# Mutating an antibody Fv against a DUF1488 family protein

Our target was a DUF1488 family protein from Derxia.

Target sequence: MERSGPLHEHWLWLRLRDASGKRVTYLIERETLIALEGAEFSDLDQAYERHTDRIETAARQRFDAAGHGDAIVLTLDDLDGIG

Starting Fv, numbered sequentially along each chain, with its residues labelled VH or VL throughout: VH: QVQLVQSGAEVKKPGSSVKVSCKASGGNFSSHIISWVRQAPGQGLEWMGWIWRFVDATNYAQKFQGRVIITADESSNTAYMELNSLKSEDTAVYYCAKIHEWTEIIDGKRKSVRTFIWGQGTMVTVSS VL: DIVLTQTPLSLPVSLGDQASISCRSSQSLLQSNGNTNLHWYLQKPGQSPKLLIYKVSNRESGVPDRFSGSGSGTDFTLKISRVEAEDLGVYFCSQMKNGLRATFGAGTKLELK

Structure prediction before any mutation:
Amino acid sequence: MERSGPLHEHWLWLRLRDASGKRVTYLIERETLIALEGAEFSDLDQAYERHTDRIETAARQRFDAAGHGDAIVLTLDDLDGIG
Amino acid sequence: QVQLVQSGAEVKKPGSSVKVSCKASGGNFSSHIISWVRQAPGQGLEWMGWIWRFVDATNYAQKFQGRVIITADESSNTAYMELNSLKSEDTAVYYCAKIHEWTEIIDGKRKSVRTFIWGQGTMVTVSS
Amino acid sequence: DIVLTQTPLSLPVSLGDQASISCRSSQSLLQSNGNTNLHWYLQKPGQSPKLLIYKVSNRESGVPDRFSGSGSGTDFTLKISRVEAEDLGVYFCSQMKNGLRATFGAGTKLELK
């Protein structure tokens, strides 16, 4: 799991890559992280740091079904489980 | 301020492919999320997918997965949509559209607004 | 995908009439922060769509105040208080609740009787 590239105001993004070079990009909207954290939310980077395991688990669960170069939007339901 | 200019009309035979271009002016091209939407004659709008060079990724509508390829060339500020294995049902006007996003603050809450800025459209006719 | 159902599909009017167009969503468009990215576009013949109303009820710059939007959750309405000739064309609702994927209503053709 790697997080690369510059920060975006509205979207947290991260990338998974396997040994074959397959890459999938995951996007999480600022509003989703605000809903997850409520009053604790400060910024995208700190939200990622507080929820790294949750976010990476949700991303890994969707990796195998995705194609190389795909983008996947992770929703609040993806982060909280089945909603 | 952002303007999208598309390539000209095309006439194609069934089974062939078409590649439509969309040149963006204004703003930073890598920041633009360029979507493709088509409209068959007398029909509604159908979203096909998007590309975002900032994150170097694409997203495709399930209906078009495997038939559509969306690419971009940052050096020329141009996005492309290629549709393969054309059928007569693919006759449509193809639009590129930039997602126009801004934030409104209402009662201290940030709310994103996402609309489209549309190119002029490209007529693709598939006939034998 | 979220399905948007517009009614009516054709709306014949006389100039000066009030017109009302409905857009119904297969699921609530209300986001967790109270946001609703439901928009209305007008497409005139031979033209690309043009934004009229964003976020249910906000008029885009240059749109006359005879256009108004309302609704919440799954049910949304566009109203034109007095139809003018320049208002004729096809009206589409659109949504972008789940990130960057959009869906559109089938359109409502506003036309003279």

Every structure and outcome here was computed, with predicted complexes judged at their interface and nothing measured.

## Around the target's Trp11 and Glu31

We began with VH D56Y, VL G99S and VL L100A, and the computed result was much weaker binding. VH Asp56 had formed a salt bridge with the target's Arg23, VL Leu100 had rested against Trp11, and VL Gly99 had only grazed Trp11 and Val73. The variant could not be placed reliably, so we had no new contacts to read. Losing a charge pair and shrinking a hydrophobic side chain were both plausible costs. The starting design remained our baseline.

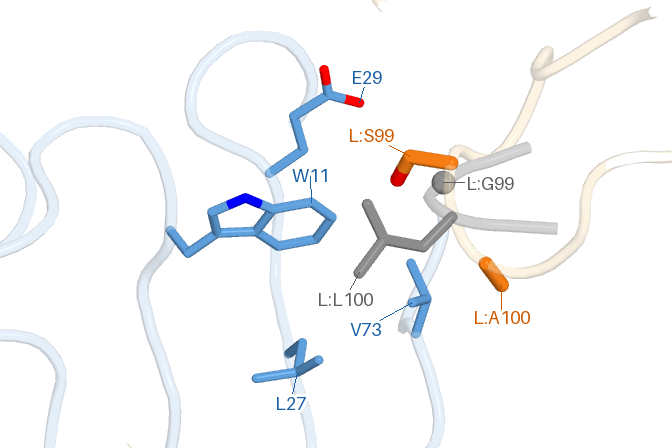
VL L100A and VL G99S near the target's Trp11, Leu27, Glu29 and Val73, with old side chains in gray, new ones in orange and target residues in blue. In every panel, a dashed line is a polar contact in that particular model; some don't hold up in repeat predictions, and the text doesn't count them.

With VH K111L and VL N33T installed, the Fv was predicted to be a superior binder. Both positions, in CDR-H3 and CDR-L1, had only brushed Glu31 on a target helix. Now VH Leu111 lay against it, while VL Thr33 both touched it and hydrogen-bonded to it. A glutamate offers a nonpolar stem as well as a charged tip, and this pair seemed to use both. Although VH Thr58 lost its hydrogen bonds to Gly69, we carried both mutations forward.

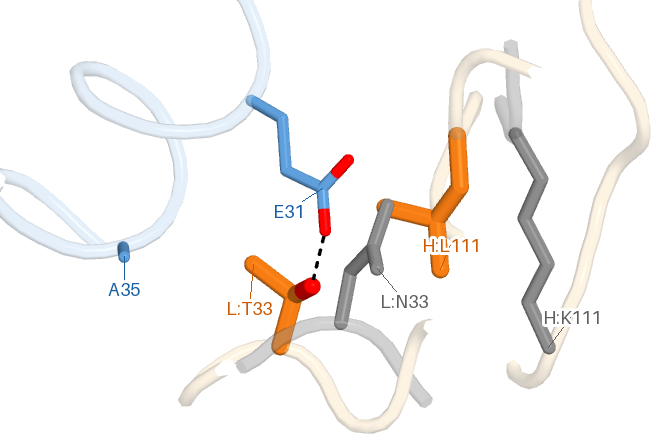
VL N33T and VH K111L beside the target's Glu31 and Ala35.

The modelled affinity conferred by VH W52K and VL S32V trailed that of the new baseline by a wide margin. In CDR-H2, VH Trp52 had spanned the target's His8, Trp11 and Leu27, whereas VL Ser32 had been at the fringe of Ala35 and Leu76. No dependable complex emerged. The natural suspect was the exchange of a broad aromatic ring for a flexible, charged chain, though the pair was not separated.

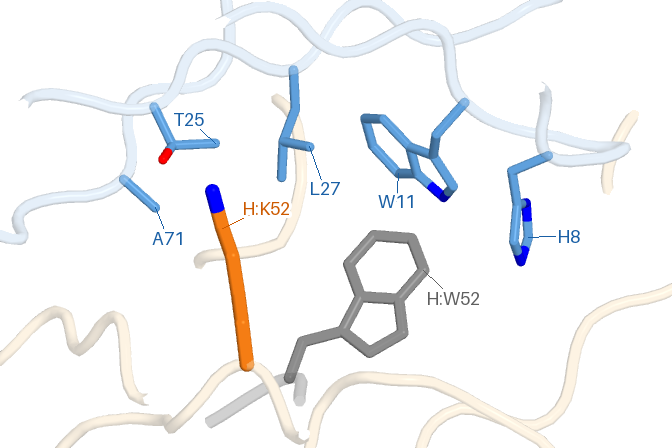
VH W52K, with the variant laid onto the earlier design's pose, among the target's His8, Trp11, Thr25, Leu27 and Ala71.

## CDR-H3 and the target's Glu29

Introduced into the baseline, VH S31D, VH I105K and VH R114K produced a predicted gain in binding. VH Lys114 kept the arginine's salt bridge to the target's Glu29 but gave up its packing against Trp11 and Glu29. VH Asp31 came just within reach of His8, and VH position 105 had no lasting contact before or after. Nearby, VH Ser112 gained a hydrogen bond to Glu29, and the VH Asp56 bridge to Arg23 reappeared. No single mutation could claim the credit, and all three joined the baseline.

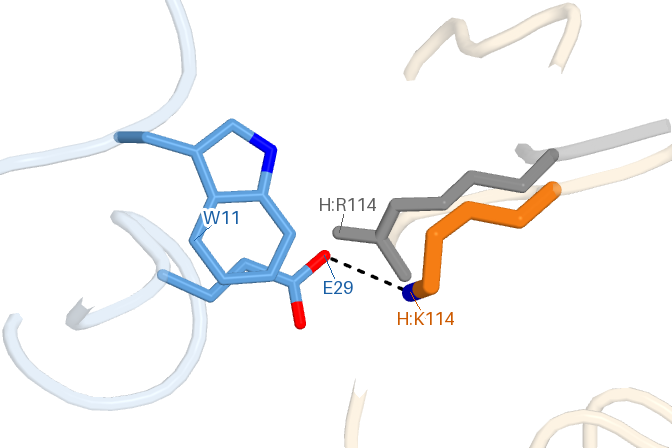
VH R114K next to the target's Trp11 and Glu29.

When VH E101V and VL T33Y were introduced, computed binding was left essentially unchanged. VH Glu101 had touched the target's His10 and hydrogen-bonded to Trp11, but it also sat near the like charge of Glu29. Valine kept only the His10 contact. Meanwhile, VL Tyr33 abandoned Glu31 and Ala35 for Ile34. Relief from repulsion may have offset the lost contacts, or each change may have mattered little. We kept neither.

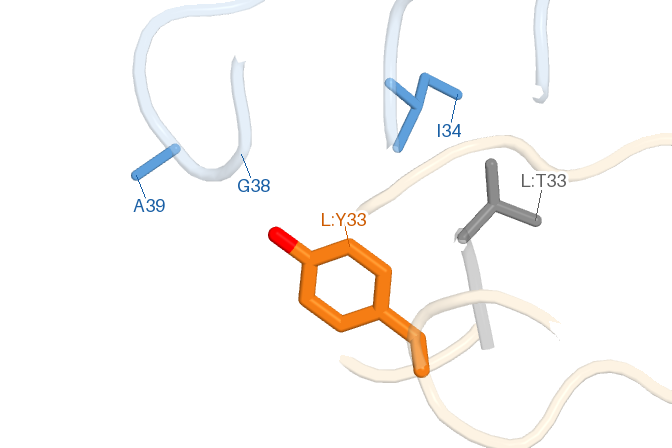
VL T33Y, with the old binder laid onto the new pose, near the target's Ile34, Gly38 and Ala39.

For VH W50F with VH K114Y, the calculation gave much weaker binding. The smaller VH Phe50 still met the target's Ala71 but no longer reached Leu27. VH Tyr114 looked busy, hydrogen-bonding to His10 and Glu29 and leaning on Trp11 and Glu29, yet it could not supply the salt bridge. Those neutral contacts apparently did not compensate for the lost charge pair, the lost hydrophobic reach, or both.

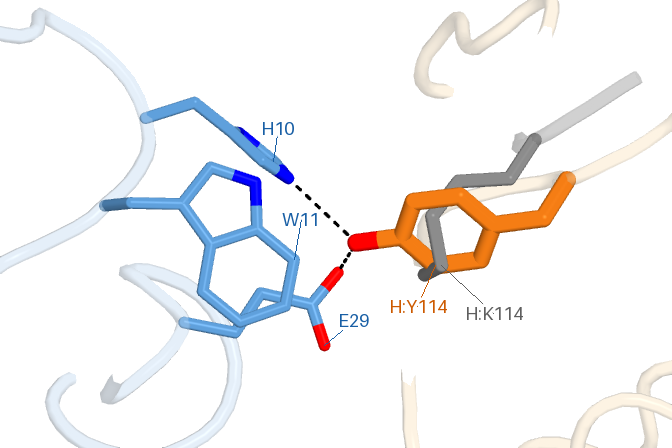
VH K114Y among the target's His10, Trp11 and Glu29.

## The target's N-terminal loop and Trp11

Carrying VH F54Y, VH D56Y and VH L111Y, the Fv was expected to be an inferior binder. VH Tyr54 added a hydrogen bond to the backbone of the target's Pro6 and stayed against Pro6 and His8, but let go of Leu7. VH Tyr56 lost both the salt bridge and the backbone hydrogen bond to Arg23, and VH Tyr111 only skimmed Glu31. At these latter two positions, a larger side chain had bought less contact.

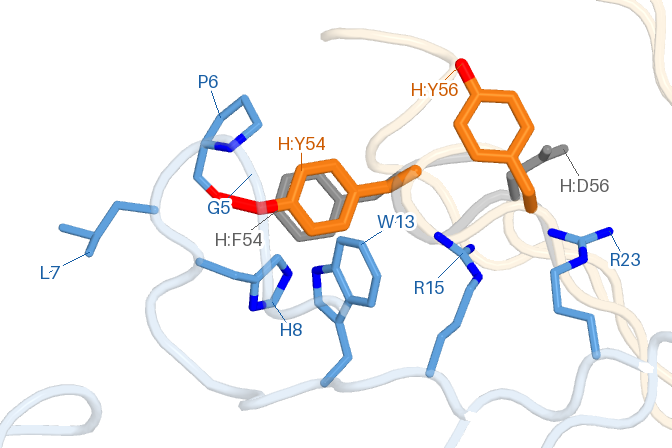
VH F54Y and VH D56Y beside the target's Gly5 to His8, Trp13, Arg15 and Arg23.

With VL S32M and VL L100Y, predicted affinity fell far short of the baseline's. VL Met32 preserved the contact with the target's Leu76, but lacked the hydroxyl that by now bonded to Asp77. VL Tyr100 stayed against Trp11 and gained a hydrogen bond to it, while VH Glu101 lost its own. The tyrosine may therefore have merely replaced an existing partner, leaving the loss at Asp77 uncompensated.

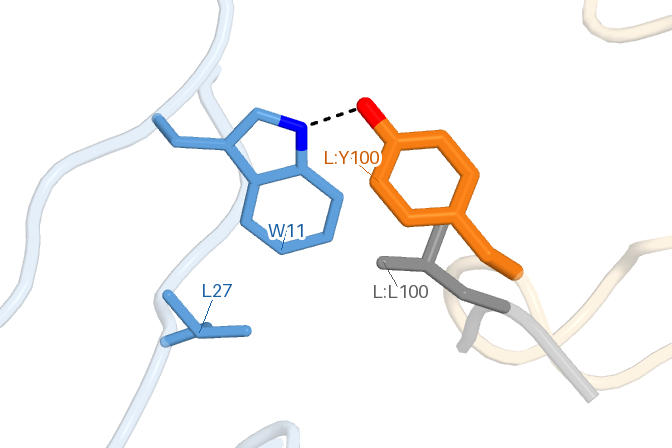
VL L100Y near the target's Trp11 and Leu27.

Added to the baseline, VH E101L and VH D107G yielded a modelled gain in binding. VH Leu101 gave up the hydrogen bond to the target's Trp11, but nestled against both His10 and Trp11 and removed the negative charge beside Glu29. The earlier valine had not reached Trp11, so leucine's length plausibly helped. VH position 107 had no persistent contact in either form, although an indirect effect of glycine on the loop remained possible. Elsewhere, VH Asp31 now hydrogen-bonded to His8, and VH Thr58 regained its backbone bond to Gly69. This variant became the baseline.

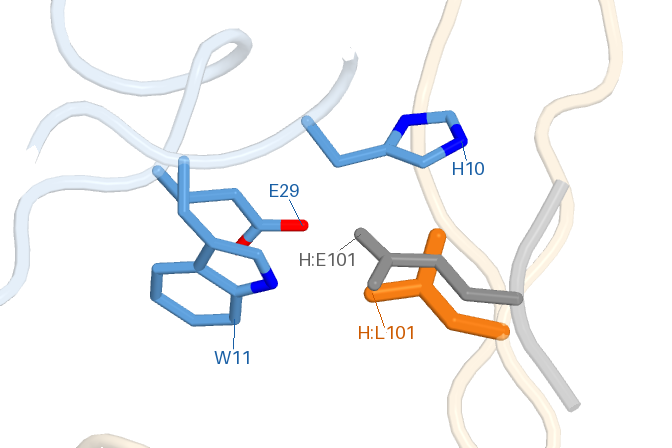
VH E101L with the target's His10, Trp11 and Glu29.

When VH F54Y and VH L111Y went into that baseline, predicted binding was weakened. VH Phe54 had covered the target's Pro6, His8 and Trp13, and the tyrosine retained only His8. VH Tyr111 again made just a glancing contact with Glu31. The pair thus fared poorly even with VH Asp56 intact, which suggested that at least one of these tyrosines fitted badly.

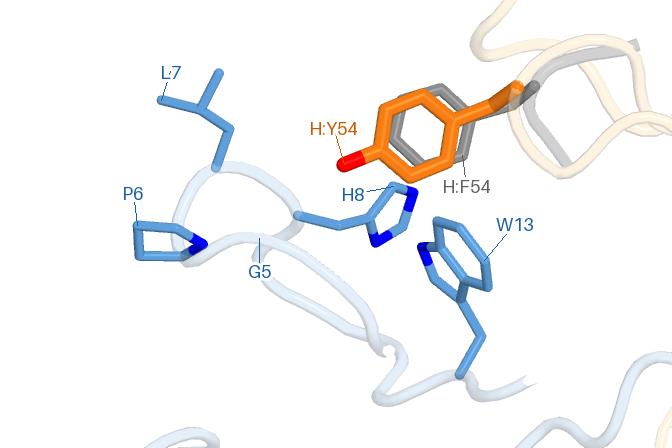
VH F54Y near the target's Gly5 to His8 and Trp13.

## CDR-H2 and the target's strands

The computed outcome for VH W52D and VL S32Q was much weaker binding. VH Asp52 surrendered the tryptophan's contacts with the target's His8, Trp11 and Leu27, and merely brushed Leu7. A short carboxylate is a poor cover for such a largely nonpolar surface. VL Gln32, like the methionine before it, kept Leu76 and lost the hydrogen bond to Asp77, so either position could have contributed.

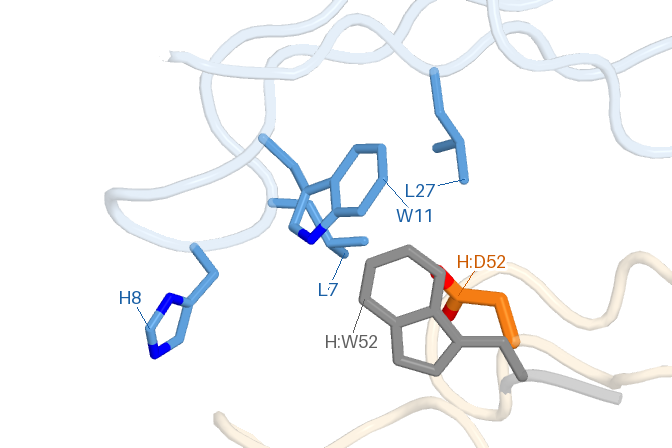
VH W52D among the target's Leu7, His8, Trp11 and Leu27.

With VH F54I, VL T33A and VL L100I in place, we had a predicted inferior binder. VH Ile54 touched the target's Leu7 instead of Pro6, His8 and Trp13. VL Ala33 lost hold of Glu31 and Ala35, and VL Ile100 kept Trp11 but not Val73, which the leucine had also reached. All three replacements were hydrophobic, so shape and reach seemed to matter, perhaps along with the missing threonine hydroxyl.

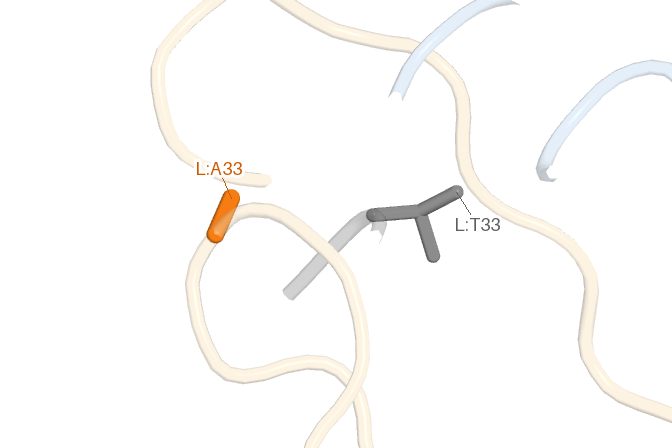
VL T33A, with the old binder laid onto the new pose and no target residue close enough to be drawn.

The affinity expected from VH W52R and VH V55I lagged far behind the baseline's. VH Val55 had sat against the target's Trp13 and Thr25, with a backbone hydrogen bond to Arg15. The prediction produced no trustworthy arrangement, so the new contacts were unknown. Arginine's flat, charged tip may have been no better a substitute for VH Trp52 than lysine, but the isoleucine could also have been responsible.

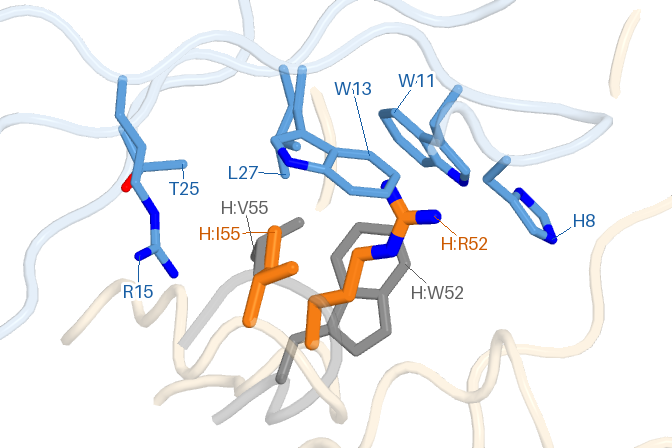
VH V55I and VH W52R near the target's His8, Trp11, Trp13, Arg15, Thr25 and Leu27.

Placed in the baseline, VH F54W and VH A57Y produced a large computed loss in binding. VH Trp54 kept the phenylalanine's partners and added the target's Leu7 and a hydrogen bond to the Pro6 backbone. VH Tyr57 extended from Ala71 to Asp70 and bonded to the backbone of Gly69 and Ala71. Those local contacts did not explain the outcome. However, VH Trp50 lost Leu27 and VH Val55 lost Thr25, hinting that the added bulk had displaced neighbours from the strands.

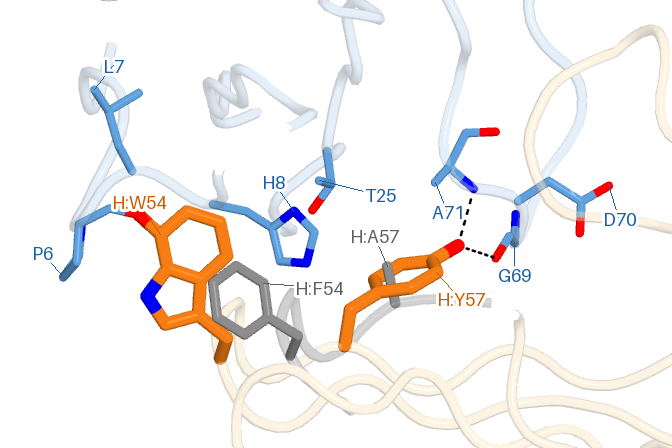
VH F54W and VH A57Y beside the target's Pro6, Leu7, His8, Thr25, Gly69, Asp70 and Ala71.

## CDR-L1 and the loops around it

Once VH N28T and VL T33N were introduced, modelled binding was greatly weakened. VH position 28 had no stable contact either way. Restoring the original VL Asn33 preserved the packing and hydrogen bond at the target's Glu31 but lost Ala35, which threonine's methyl group may suit. Contacts with His8, Thr25 and Ala71 also slipped in the VH loops. The small local change did not readily account for so large a drop.

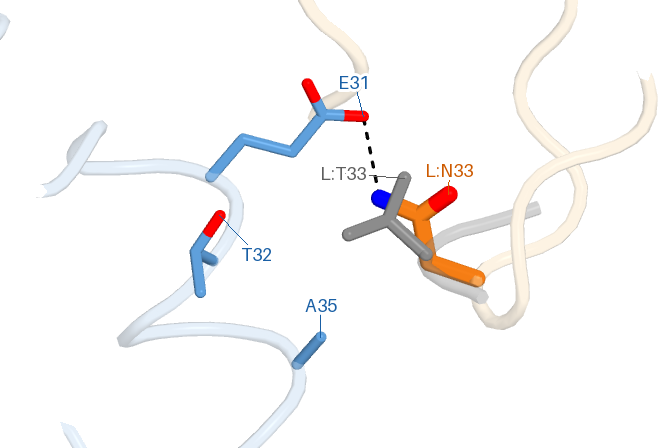
VL T33N with the target's Glu31, Thr32 and Ala35.

For VH D31V, VH L101P and VL N35G together, we computed much weaker binding. VH Val31 touched the target's His8 without the aspartate's hydrogen bond. VH Pro101 kept His10 but lost Trp11, and VL Gly35 gave up the asparagine's packing and hydrogen bond at Glu31. VH Thr58 also lost its backbone pairing with Gly69 and Ala71. Proline and glycine both alter a loop's preferred shape, so the damage may have extended beyond the missing side-chain contacts.

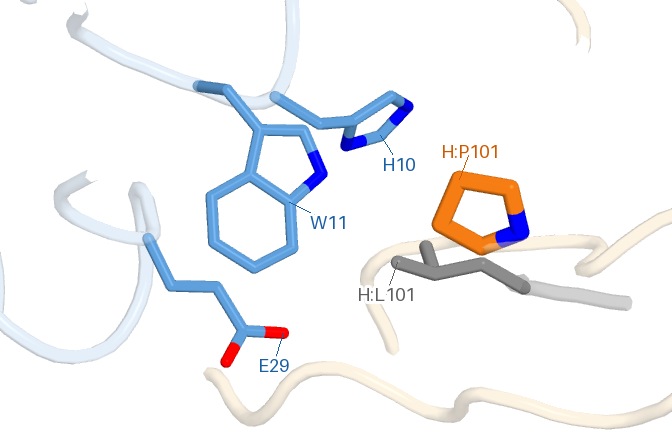
VH L101P near the target's His10, Trp11 and Glu29.

Bearing VH W52Q and VL T33L, the Fv was predicted to be a far inferior binder. It shifted on the target, with VH Gln52 meeting Leu7 in place of His8, Trp11 and Leu27. VL Leu33 lay against Ile34 and Ala35 and no longer engaged Glu31. Since a neutral replacement for VH Trp52 had now accompanied the same outcome as the charged ones, the missing ring seemed a likelier explanation than charge alone.

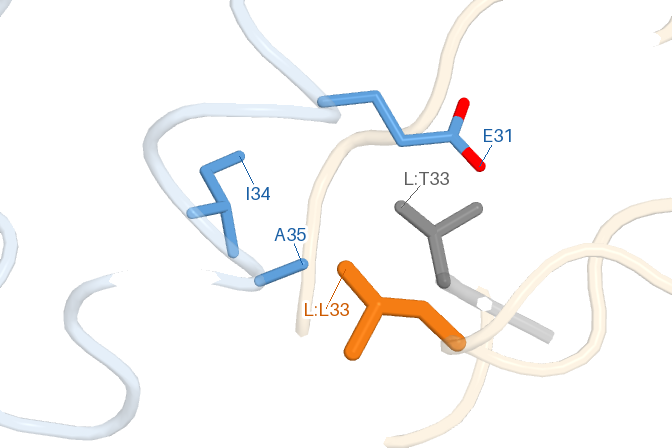
VL T33L, with the old binder laid onto the new pose, near the target's Glu31, Ile34 and Ala35.

Given VH V55I and VL L100S, computed affinity trailed the baseline's badly. VH Ile55 kept the target's Trp13 and the backbone bond to Arg15, while exchanging Thr25 for Leu27. The small, polar VL Ser100 lost both Trp11 and Val73, and the VH Asp56 salt bridge disappeared too. Uncovering that hydrophobic patch looked the more obvious cost, though the isoleucine was never tested alone.

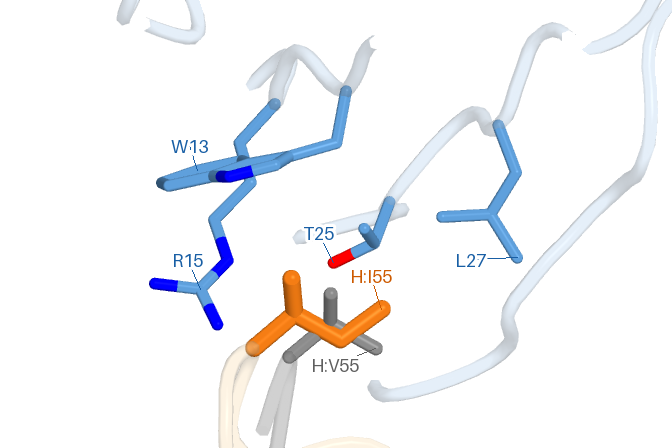
VH V55I among the target's Trp13, Arg15, Thr25 and Leu27.

## What the predictions favored at this interface

The best design combined VH S31D, E101L, I105K, D107G, K111L and R114K with VL N33T. It was predicted to bind far better than the start, with moderate confidence in its modelled interface.

Its sequence was: VH: QVQLVQSGAEVKKPGSSVKVSCKASGGNFSDHIISWVRQAPGQGLEWMGWIWRFVDATNYAQKFQGRVIITADESSNTAYMELNSLKSEDTAVYYCAKIHLWTEKIGGKRLSVKTFIWGQGTMVTVSS VL: DIVLTQTPLSLPVSLGDQASISCRSSQSLLQSTGNTNLHWYLQKPGQSPKLLIYKVSNRESGVPDRFSGSGSGTDFTLKISRVEAEDLGVYFCSQMKNGLRATFGAGTKLELK

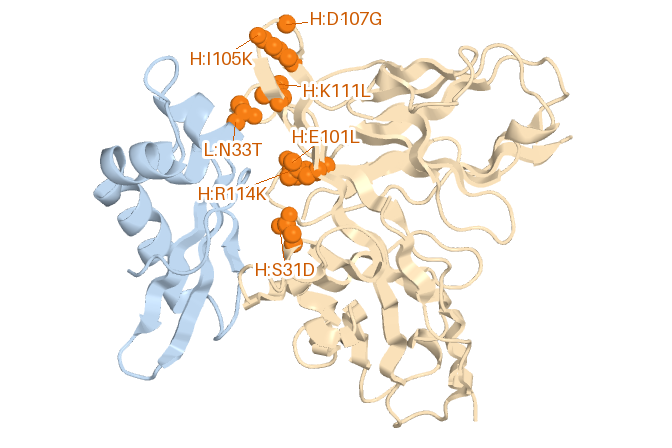
The whole final complex, with the target in pale blue, the binder in pale orange and side chains that differ from the start as orange spheres.

Because mutations always came in groups, the preferences at individual positions remained inferences. At the core, the predictions favored broad aromatic cover: VH Trp52 over the target's His8, Trp11 and Leu27, VH Trp50 over Leu27 and Ala71, and VH Phe54 over Pro6, His8 and Trp13. They favored leucines at VH 101 and VL 100 around Trp11. Compact VH Val55 and VH Ala57 completed the fit, beside the hydrogen bonds from VH Thr58 and VH Asn59 to the target's backbone.

Around that core, they favored complementary charges, with VH Asp56 facing Arg23 and VH Lys114 facing Glu29. Short polar side chains supplied the hydrogen bonds: VH Asp31 to His8, VL Ser32 to Asp77, and VH Ser112, VL Thr33 and VL Asn35 to Glu31, with VH Leu111 alongside.

The predictions argued against replacing VH Trp52 with a polar or charged residue, shrinking VL Leu100, leaving an acid at VH 101 beside Glu29, or trading either salt bridge for a tyrosine. Larger aromatics at VH 54, VH 57 and VH 111 were also disfavored in the combinations tried, even when they added contacts of their own.